The surface this nanobody covers, on a MerR family DNA-binding protein from Cyanophyceae, is mostly helical, with a loop near the N-terminus alongside. It mixes aromatic and aliphatic side chains with polar and charged ones.

Target sequence: MSAQDKKLFFIGQIAKLSGISITTIRYYEDLGLIKASGRTDSGFRQFSLKVLSYLEFIKQCQSFGLSLQEIKELFRIYDQQSTLTDETKRRLEDKILMLDNQIEALISLQAELKKLLSERINQ

Starting binder: EVQLVESGGGVVQPGGSLRLSCAASGFSFSNYMLYWYRQAAGIERELIATISKDSIAVYVDSVKGRFTISRDNSENTMYLQMNSLRAEDTGLYYCAAQRFFLNLFNPLIYWGQGTLVTVSS

Computed backbone of the complex, before any changes:
Amino acid sequence: MSAQDKKLFFIGQIAKLSGISITTIRYYEDLGLIKASGRTDSGFRQFSLKVLSYLEFIKQCQSFGLSLQEIKELFRIYDQQSTLTDETKRRLEDKILMLDNQIEALISLQAELKKLLSERINQ
Amino acid sequence: EVQLVESGGGVVQPGGSLRLSCAASGFSFSNYMLYWYRQAAGIERELIATISKDSIAVYVDSVKGRFTISRDNSENTMYLQMNSLRAEDTGLYYCAAQRFFLNLFNPLIYWGQGTLVTVSS
Repeated sequence: MSAQDKKLFFIGQIAKLSGISITTIRYYEDLGLIKASGRTDSGFRQFSLKVLSYLEFIKQCQSFGLSLQEIKELFRIYDQQSTLTDETKRRLEDKILMLDNQIEALISLQAELKKLLSERINQ
Repeated sequence: EVQLVESGGGVVQPGGSLRLSCAASGFSFSNYMLYWYRQAAGIERELIATISKDSIAVYVDSVKGRFTISRDNSENTMYLQMNSLRAEDTGLYYCAAQRFFLNLFNPLIYWGQGTLVTVSS
């Protein structure tokens, strides 16, 4: 654990920093997507700064259409730092292809919106 | 080359104020979580303040109400305004920058060299 990761934060501080609600953070914890680093003597959850990287990753993956189950699988590969099985490698390749297709679609949508805006202003 | 350079440290009397700066070169702060750490002699470096890419700040209890972290992404600079300084605030102050989104599996953290703050009469 680096010096950066030794300080612990309450869930309210994590919610402020991440922009993700306390309810959603607790839901992610219940699903096993994140875990608290410890608890106070009074039982309140505490998180290390590392949890922010997981929360930002979840937020971005969901915006790209990944399900929470798909995100959980990515985290299991990362956390275990395990050798990729052929099945896992294939699933990752399929996700990369899906993301490539979504990127192309978003670029096309952006271009159409820019064209629409330009035509509206000139009329 | 990527660098973070702190400045603004110095000697100040108890109750005094200092403003620290952290300037980045070789990258843009825009999508980074930014931090101030401090290290007193013989003690491990401790986090004191953090500011999100959207300028939301969180502080440890020992500095809350006395210190204010801020960022100016157009100047690629972060600041720490330190008021009501106490002897226990003496130490090396480090800035750090971390981008989470692109580096989940190996998050990249940039560190500054440190600027010395001495609070003594």

Structures and outcomes alike are a model's presumably sensible guesses, computed rather than measured. Numbering runs sequentially along each chain, without an antibody scheme. Each trial edits the working design, the best so far, and its edits carry forward only if they improve on it.

Could p.Val58Phe/p.Phe105Val give the binder a tighter hold on the target? No, a looser hold is predicted. Val58 in CDR2 lies against target Phe9, Gln13 and Leu17, and Phe105 in CDR3 against target Tyr78. The variant cannot be placed reliably, so crowding at 58 and lost aromatic contact at 105 are only possibilities.

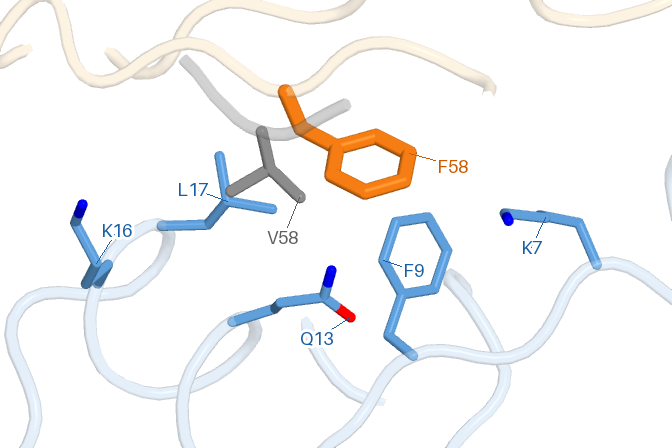
The p.Val58Phe edit, old side chain gray and new orange, with target Phe9, Gln13 and Leu17 in blue. Dashes in these pictures mark polar contacts in a single prediction; the discussion ignores those that don't recur across predictions.

Is the p.Leu104Asp/p.Phe105Lys variant a stronger or weaker binder than the working design? Weaker, by prediction, and its placement is uncertain. Binder Leu104 meets target Ser53, Tyr54, Phe57 and Phe75, so both CDR3 edits bring charge to an aromatic patch that probably compensates poorly for lost hydration.

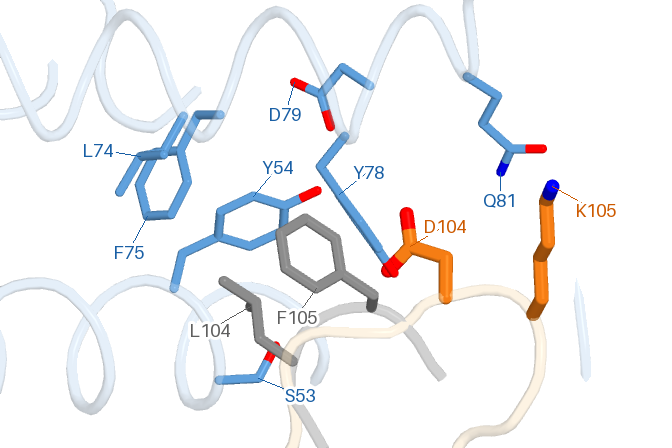
The p.Leu104Asp/p.Phe105Lys variant overlaid on the earlier pose, near target Tyr54, Phe75 and Tyr78.

Hypothetically, would p.Ile56Leu/p.Leu104Phe make binding worse or better? Better, as modelled, and both edits are kept. Binder Leu56 still touches target Lys16, which gains a backbone hydrogen bond with binder Ala57. The new Phe104 narrows its contacts to target Phe57 and Phe75. Either aromatic packing or the added bond could explain the gain.

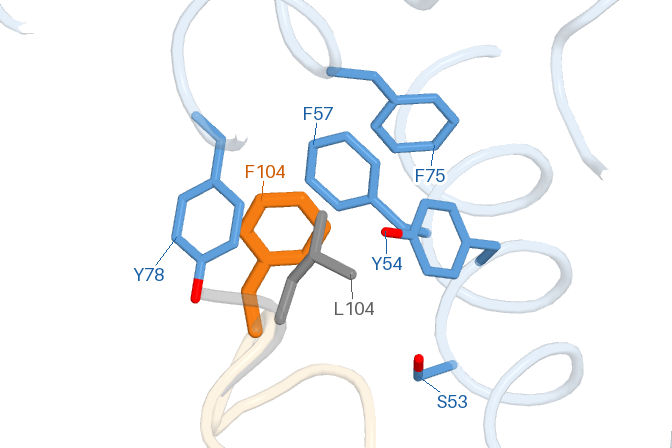
The p.Leu104Phe edit beside target Phe57, Phe75 and Tyr78.

Does p.Tyr35Gly/p.Phe101Arg improve recognition of the target? No, predicted recognition worsens. Tyr35 in CDR1 hydrogen-bonds to target Gln4 and touches Leu49, while binder Phe101 meets target Phe57 and Gln60. Neither replacement makes lasting contact, and binder Phe104 loses target Phe75, suggesting a wider disturbance of CDR3.

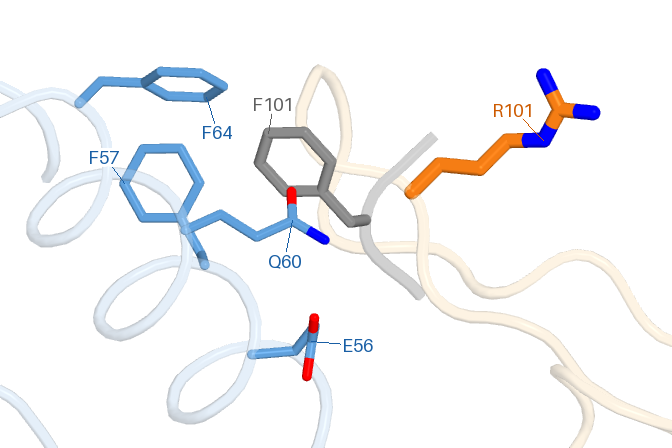
The p.Phe101Arg edit near target Glu56, Phe57, Gln60 and Phe64.

Is p.Tyr59Val/p.Gln98Gly likely to strengthen binding? No, it is expected to weaken it greatly, with no dependable bound arrangement. Binder Tyr59 only grazes target Gln13, whereas binder Gln98 hydrogen-bonds to target Gln4. Glycine removes that polar side chain and may loosen the base of CDR3, though either edit could be responsible.

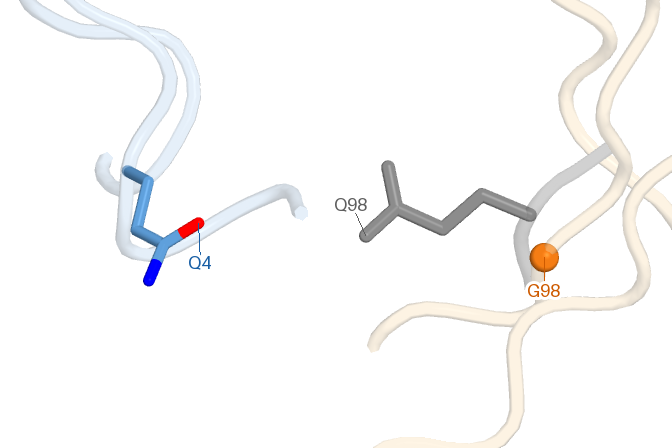
The p.Gln98Gly edit with target Gln4.

Could p.Thr50Gln/p.Lys53Asn tighten the hold? No, the computed hold is far looser, and the complex uncertain. Binder Thr50 rests on target Leu17, where glutamine may be too long. Binder Lys53 sits near the like-charged target Lys59 but forms a salt bridge with Glu56, so neutral asparagine would remove attraction along with repulsion.

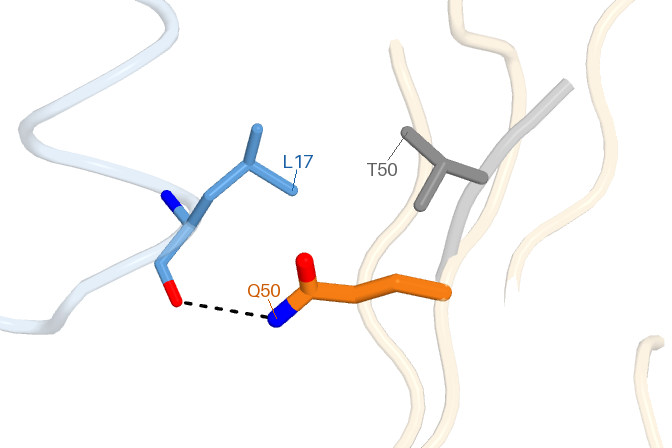
The p.Thr50Gln edit with target Leu17.

Is the p.Ser52Phe/p.Phe101Tyr variant stronger or weaker than the working design? Much weaker, by prediction, with no convincing placement. Binder Ser52 touches target Leu17, perhaps leaving no room for a ring. Tyrosine adds a hydroxyl where binder Phe101 meets target Phe57 and Gln60, which might also be costly.

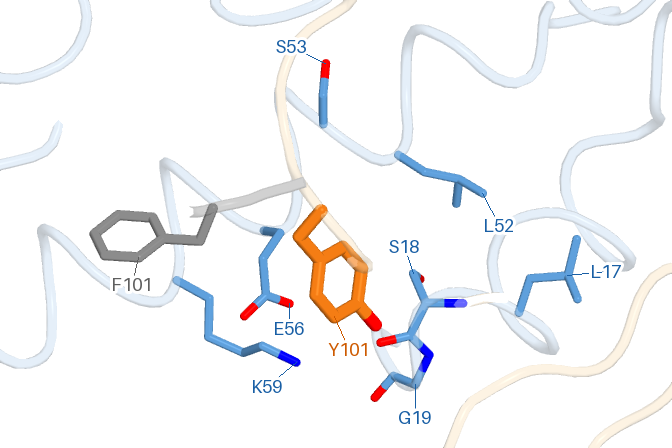
The p.Phe101Tyr edit overlaid on the earlier pose, with target Leu17, Leu52, Glu56 and Lys59.

Hypothetically, would p.Phe100Leu make this binder worse or better? Better in the prediction, so it joins the working design. Both side chains contact target Leu52, Ser53 and Glu56. The unchanged partners do not explain the gain, though the smaller leucine may fit this helix more comfortably.

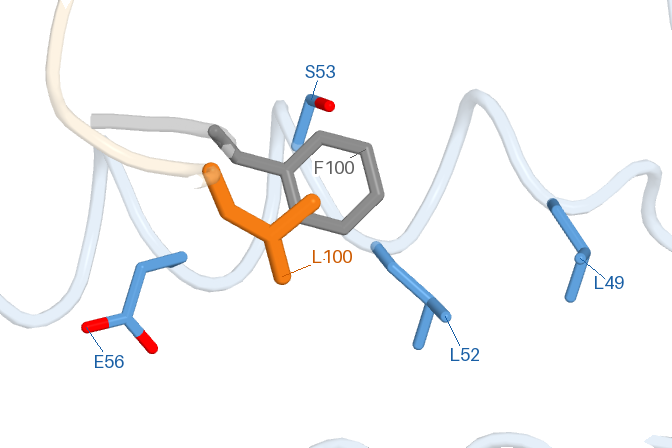
The p.Phe100Leu edit against target Leu52, Ser53 and Glu56.

Does p.Leu100Asn/p.Phe105Arg confer improved recognition? No, modelled recognition declines. Binder position 100 loses target Leu52, and position 105 loses target Phe57 while keeping Tyr78. The arginine forms a salt bridge with target Asp79, apparently too little to repay the lost hydrophobic packing.

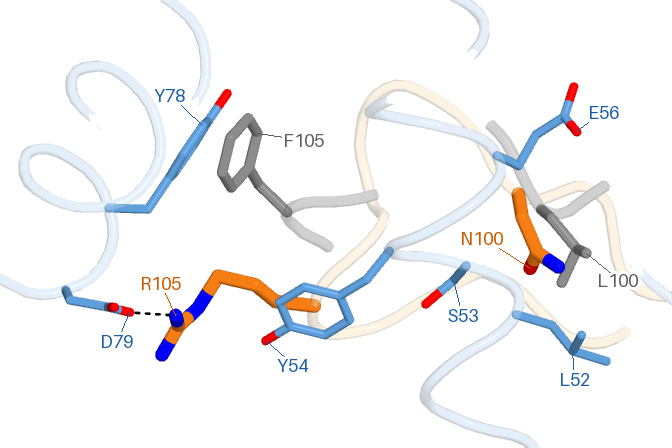
The p.Leu100Asn/p.Phe105Arg edits, old binder overlaid on the new pose, with target Leu52, Tyr78 and Asp79.

Is p.Tyr59Thr/p.Phe101Gly likely to strengthen binding? Yes, stronger binding is predicted, and both edits carry forward. Binder position 59 gives up a faint contact with target Gln13. Binder Phe101 covers target Phe57, Gln60 and Phe64, whereas glycine merely skims Glu56, Phe57 and Gln60. However, neighbouring binder Leu102 now settles against target Phe57 and Gln60, making a backbone hydrogen bond to the latter. Glycine may let the loop sit closer, although its effect is not isolated.

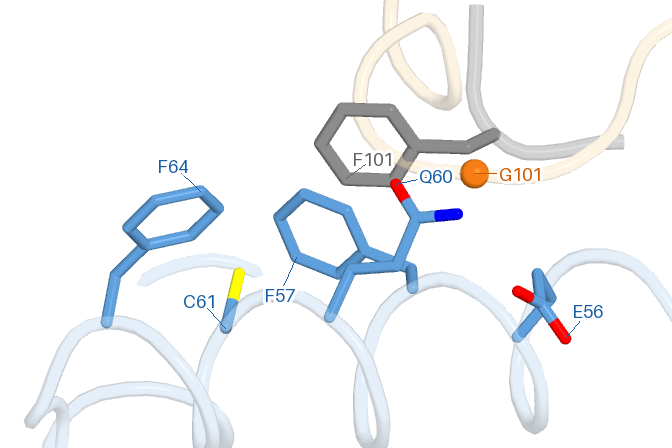
The p.Phe101Gly edit beside target Phe57, Gln60 and Phe64.

Could p.Gly101Tyr/p.Phe104Tyr give a tighter hold? No, a far looser one is expected. Binder Phe104 now nestles among target Ser53, Tyr54, Phe57, Phe75 and Tyr78, but tyrosine retains only Phe57, perhaps because its hydroxyl resists burial. Binder Tyr101 just brushes target Glu56, and binder Leu102 loses its packing and hydrogen bond with target Gln60.

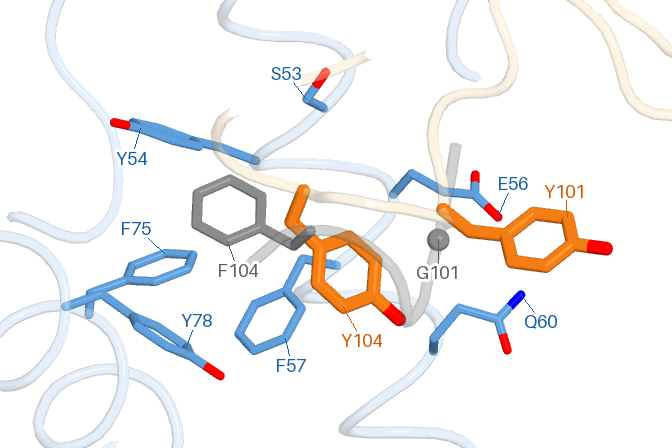
The p.Gly101Tyr/p.Phe104Tyr edits with target Glu56, Phe57, Gln60 and Phe75.

Is the p.Ser52Lys variant a stronger or weaker binder? Far weaker, as computed, and no bound position is trustworthy. A long, charged chain probably cannot fit where the binder's small serine meets target Leu17, in keeping with the earlier variant carrying phenylalanine here.

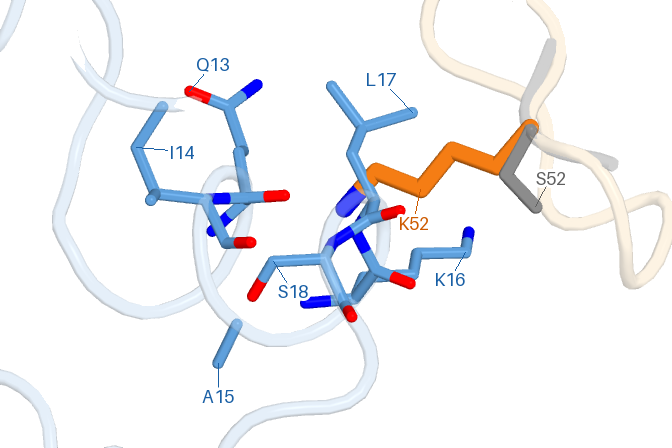
The p.Ser52Lys variant overlaid on the earlier pose, near target Lys16, Leu17 and Ser18.

Would p.Gly101Met/p.Phe104Arg make binding worse or better? Much worse, in the model, and the binder shifts. Its Arg104 keeps only target Tyr78, its Met101 hardly reaches target Ser53, and its Leu102 trades the bond to target Gln60 for contact with Tyr78. Charge in the aromatic patch and bulk at 101 may both contribute.

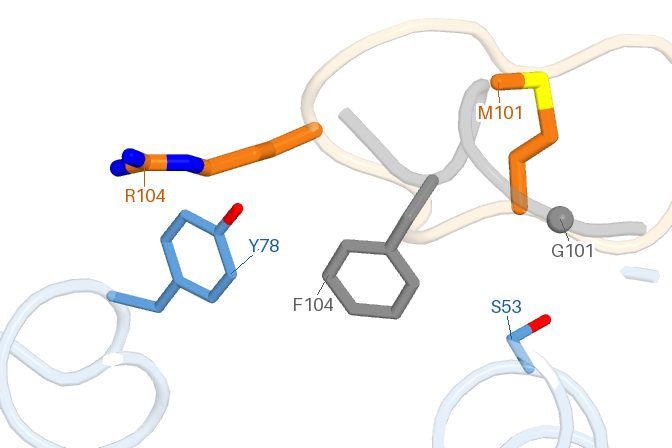
The p.Gly101Met/p.Phe104Arg edits, old binder overlaid on the new pose, with target Ser53 and Tyr78.

Does p.Val58Ser/p.Ile109Phe improve recognition? No, predicted recognition falls sharply, leaving the docking unresolved. Serine offers less nonpolar surface than binder Val58 presents to target Phe9, Gln13 and Leu17, while a ring may fit poorly where Ile109 in CDR3 touches target Met1.

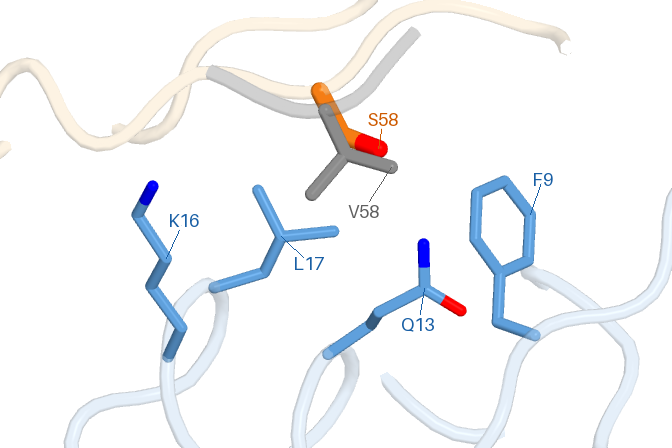
The p.Val58Ser edit beside target Phe9, Gln13 and Leu17.

Is p.Leu100Arg likely to strengthen binding? No, it is predicted to weaken it severely, with no reliable complex. Although target Glu56 offers an opposite charge, binder position 100 also meets target Leu52 and Ser53, and seems to need compact hydrophobic packing.

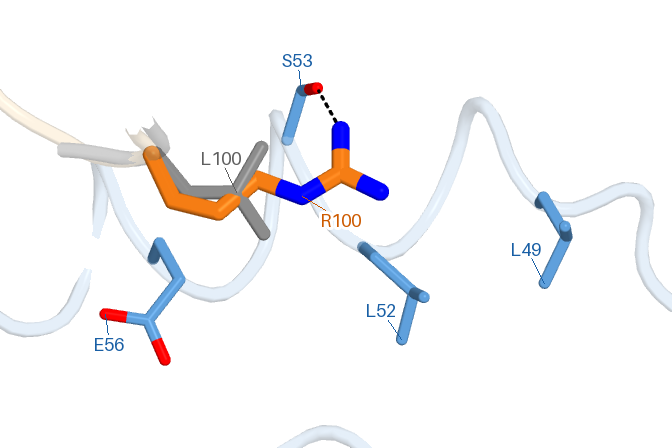
The p.Leu100Arg edit near target Leu52, Ser53 and Glu56.

Could p.Gly101Tyr/p.Phe104Ile tighten the binder's hold? No, the modelled hold loosens. Binder Ile104 keeps the ring's partners except target Tyr78, binder Tyr101 only grazes target Glu56 and Gln60, and binder Leu102 loses target Phe64. The setback is smaller than with p.Gly101Tyr/p.Phe104Tyr, suggesting that position 104 prefers a wholly nonpolar side chain.

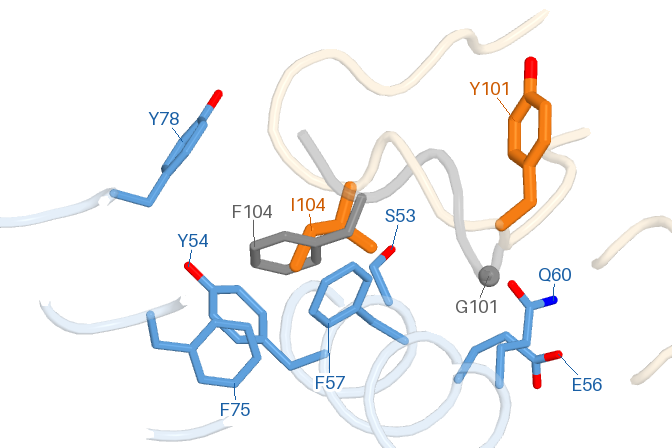
The p.Gly101Tyr/p.Phe104Ile edits with target Phe57, Gln60, Phe75 and Tyr78.

Is the p.Tyr35Phe variant stronger or weaker than the working design? Neither: it is predicted to be about on par, so tyrosine stays. Either ring rests on target Leu49, and the hydroxyl appears dispensable, although binder Tyr37 loses touch with target Ala3.

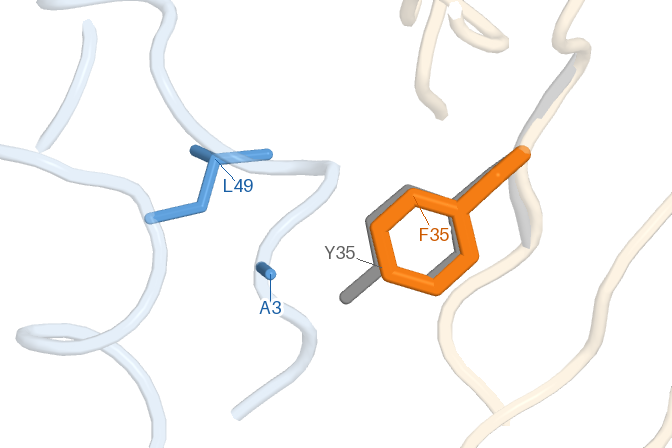
The p.Tyr35Phe edit with target Ala3 and Leu49.

Hypothetically, would p.Gly101Leu/p.Phe105Ile make binding worse or better? Worse, by prediction. Binder Leu101 presses on target Glu56 and Gln60, but binder Leu102 loses target Gln60 and Phe64, hydrogen bond included, as though the leucines compete for space. Binder Ile105 keeps target Tyr78 but misses Phe57.

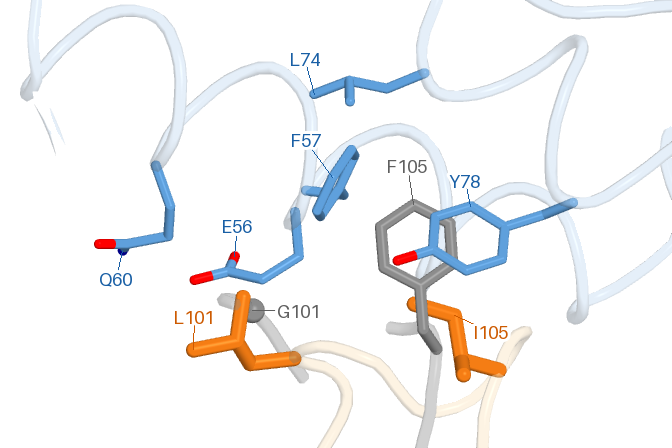
The p.Gly101Leu/p.Phe105Ile edits near target Glu56, Phe57, Gln60 and Tyr78.

Which design ranks highest overall? The one carrying p.Ile56Leu/p.Tyr59Thr/p.Phe100Leu/p.Phe101Gly/p.Leu104Phe is predicted to bind far better than the start, with moderate confidence in its interface.

Its sequence: EVQLVESGGGVVQPGGSLRLSCAASGFSFSNYMLYWYRQAAGIERELIATISKDSLAVTVDSVKGRFTISRDNSENTMYLQMNSLRAEDTGLYYCAAQRLGLNFFNPLIYWGQGTLVTVSS

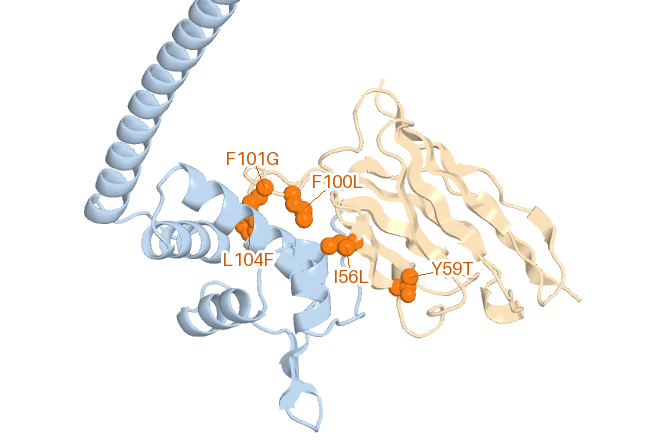
The whole complex, target pale blue and binder pale orange, with side chains differing from the start as orange spheres.

What does this target want from a binder? The predictions favor a hydrophobic CDR3: leucine at 100 against target Leu52, and phenylalanines at 104 and 105 on the aromatic patch around target Phe57, Phe75 and Tyr78. They also favor glycine at 101, seemingly so that binder Leu102 can reach target Phe57, Gln60 and Phe64.

In CDR2, they favor the small Thr50 and Ser52 beside target Leu17, valine at 58 against target Phe9, and the binder's Leu56 and Ala57 backbone at target Lys16. In CDR1, either tyrosine or phenylalanine at 35 covers target Leu49.

The clearest things to avoid, on these predictions, are lysine at binder position 52 and arginine at 100. Paired edits also argue, less directly, against polar or charged side chains at 104, replacing the ring at 105, and restoring bulk at 101.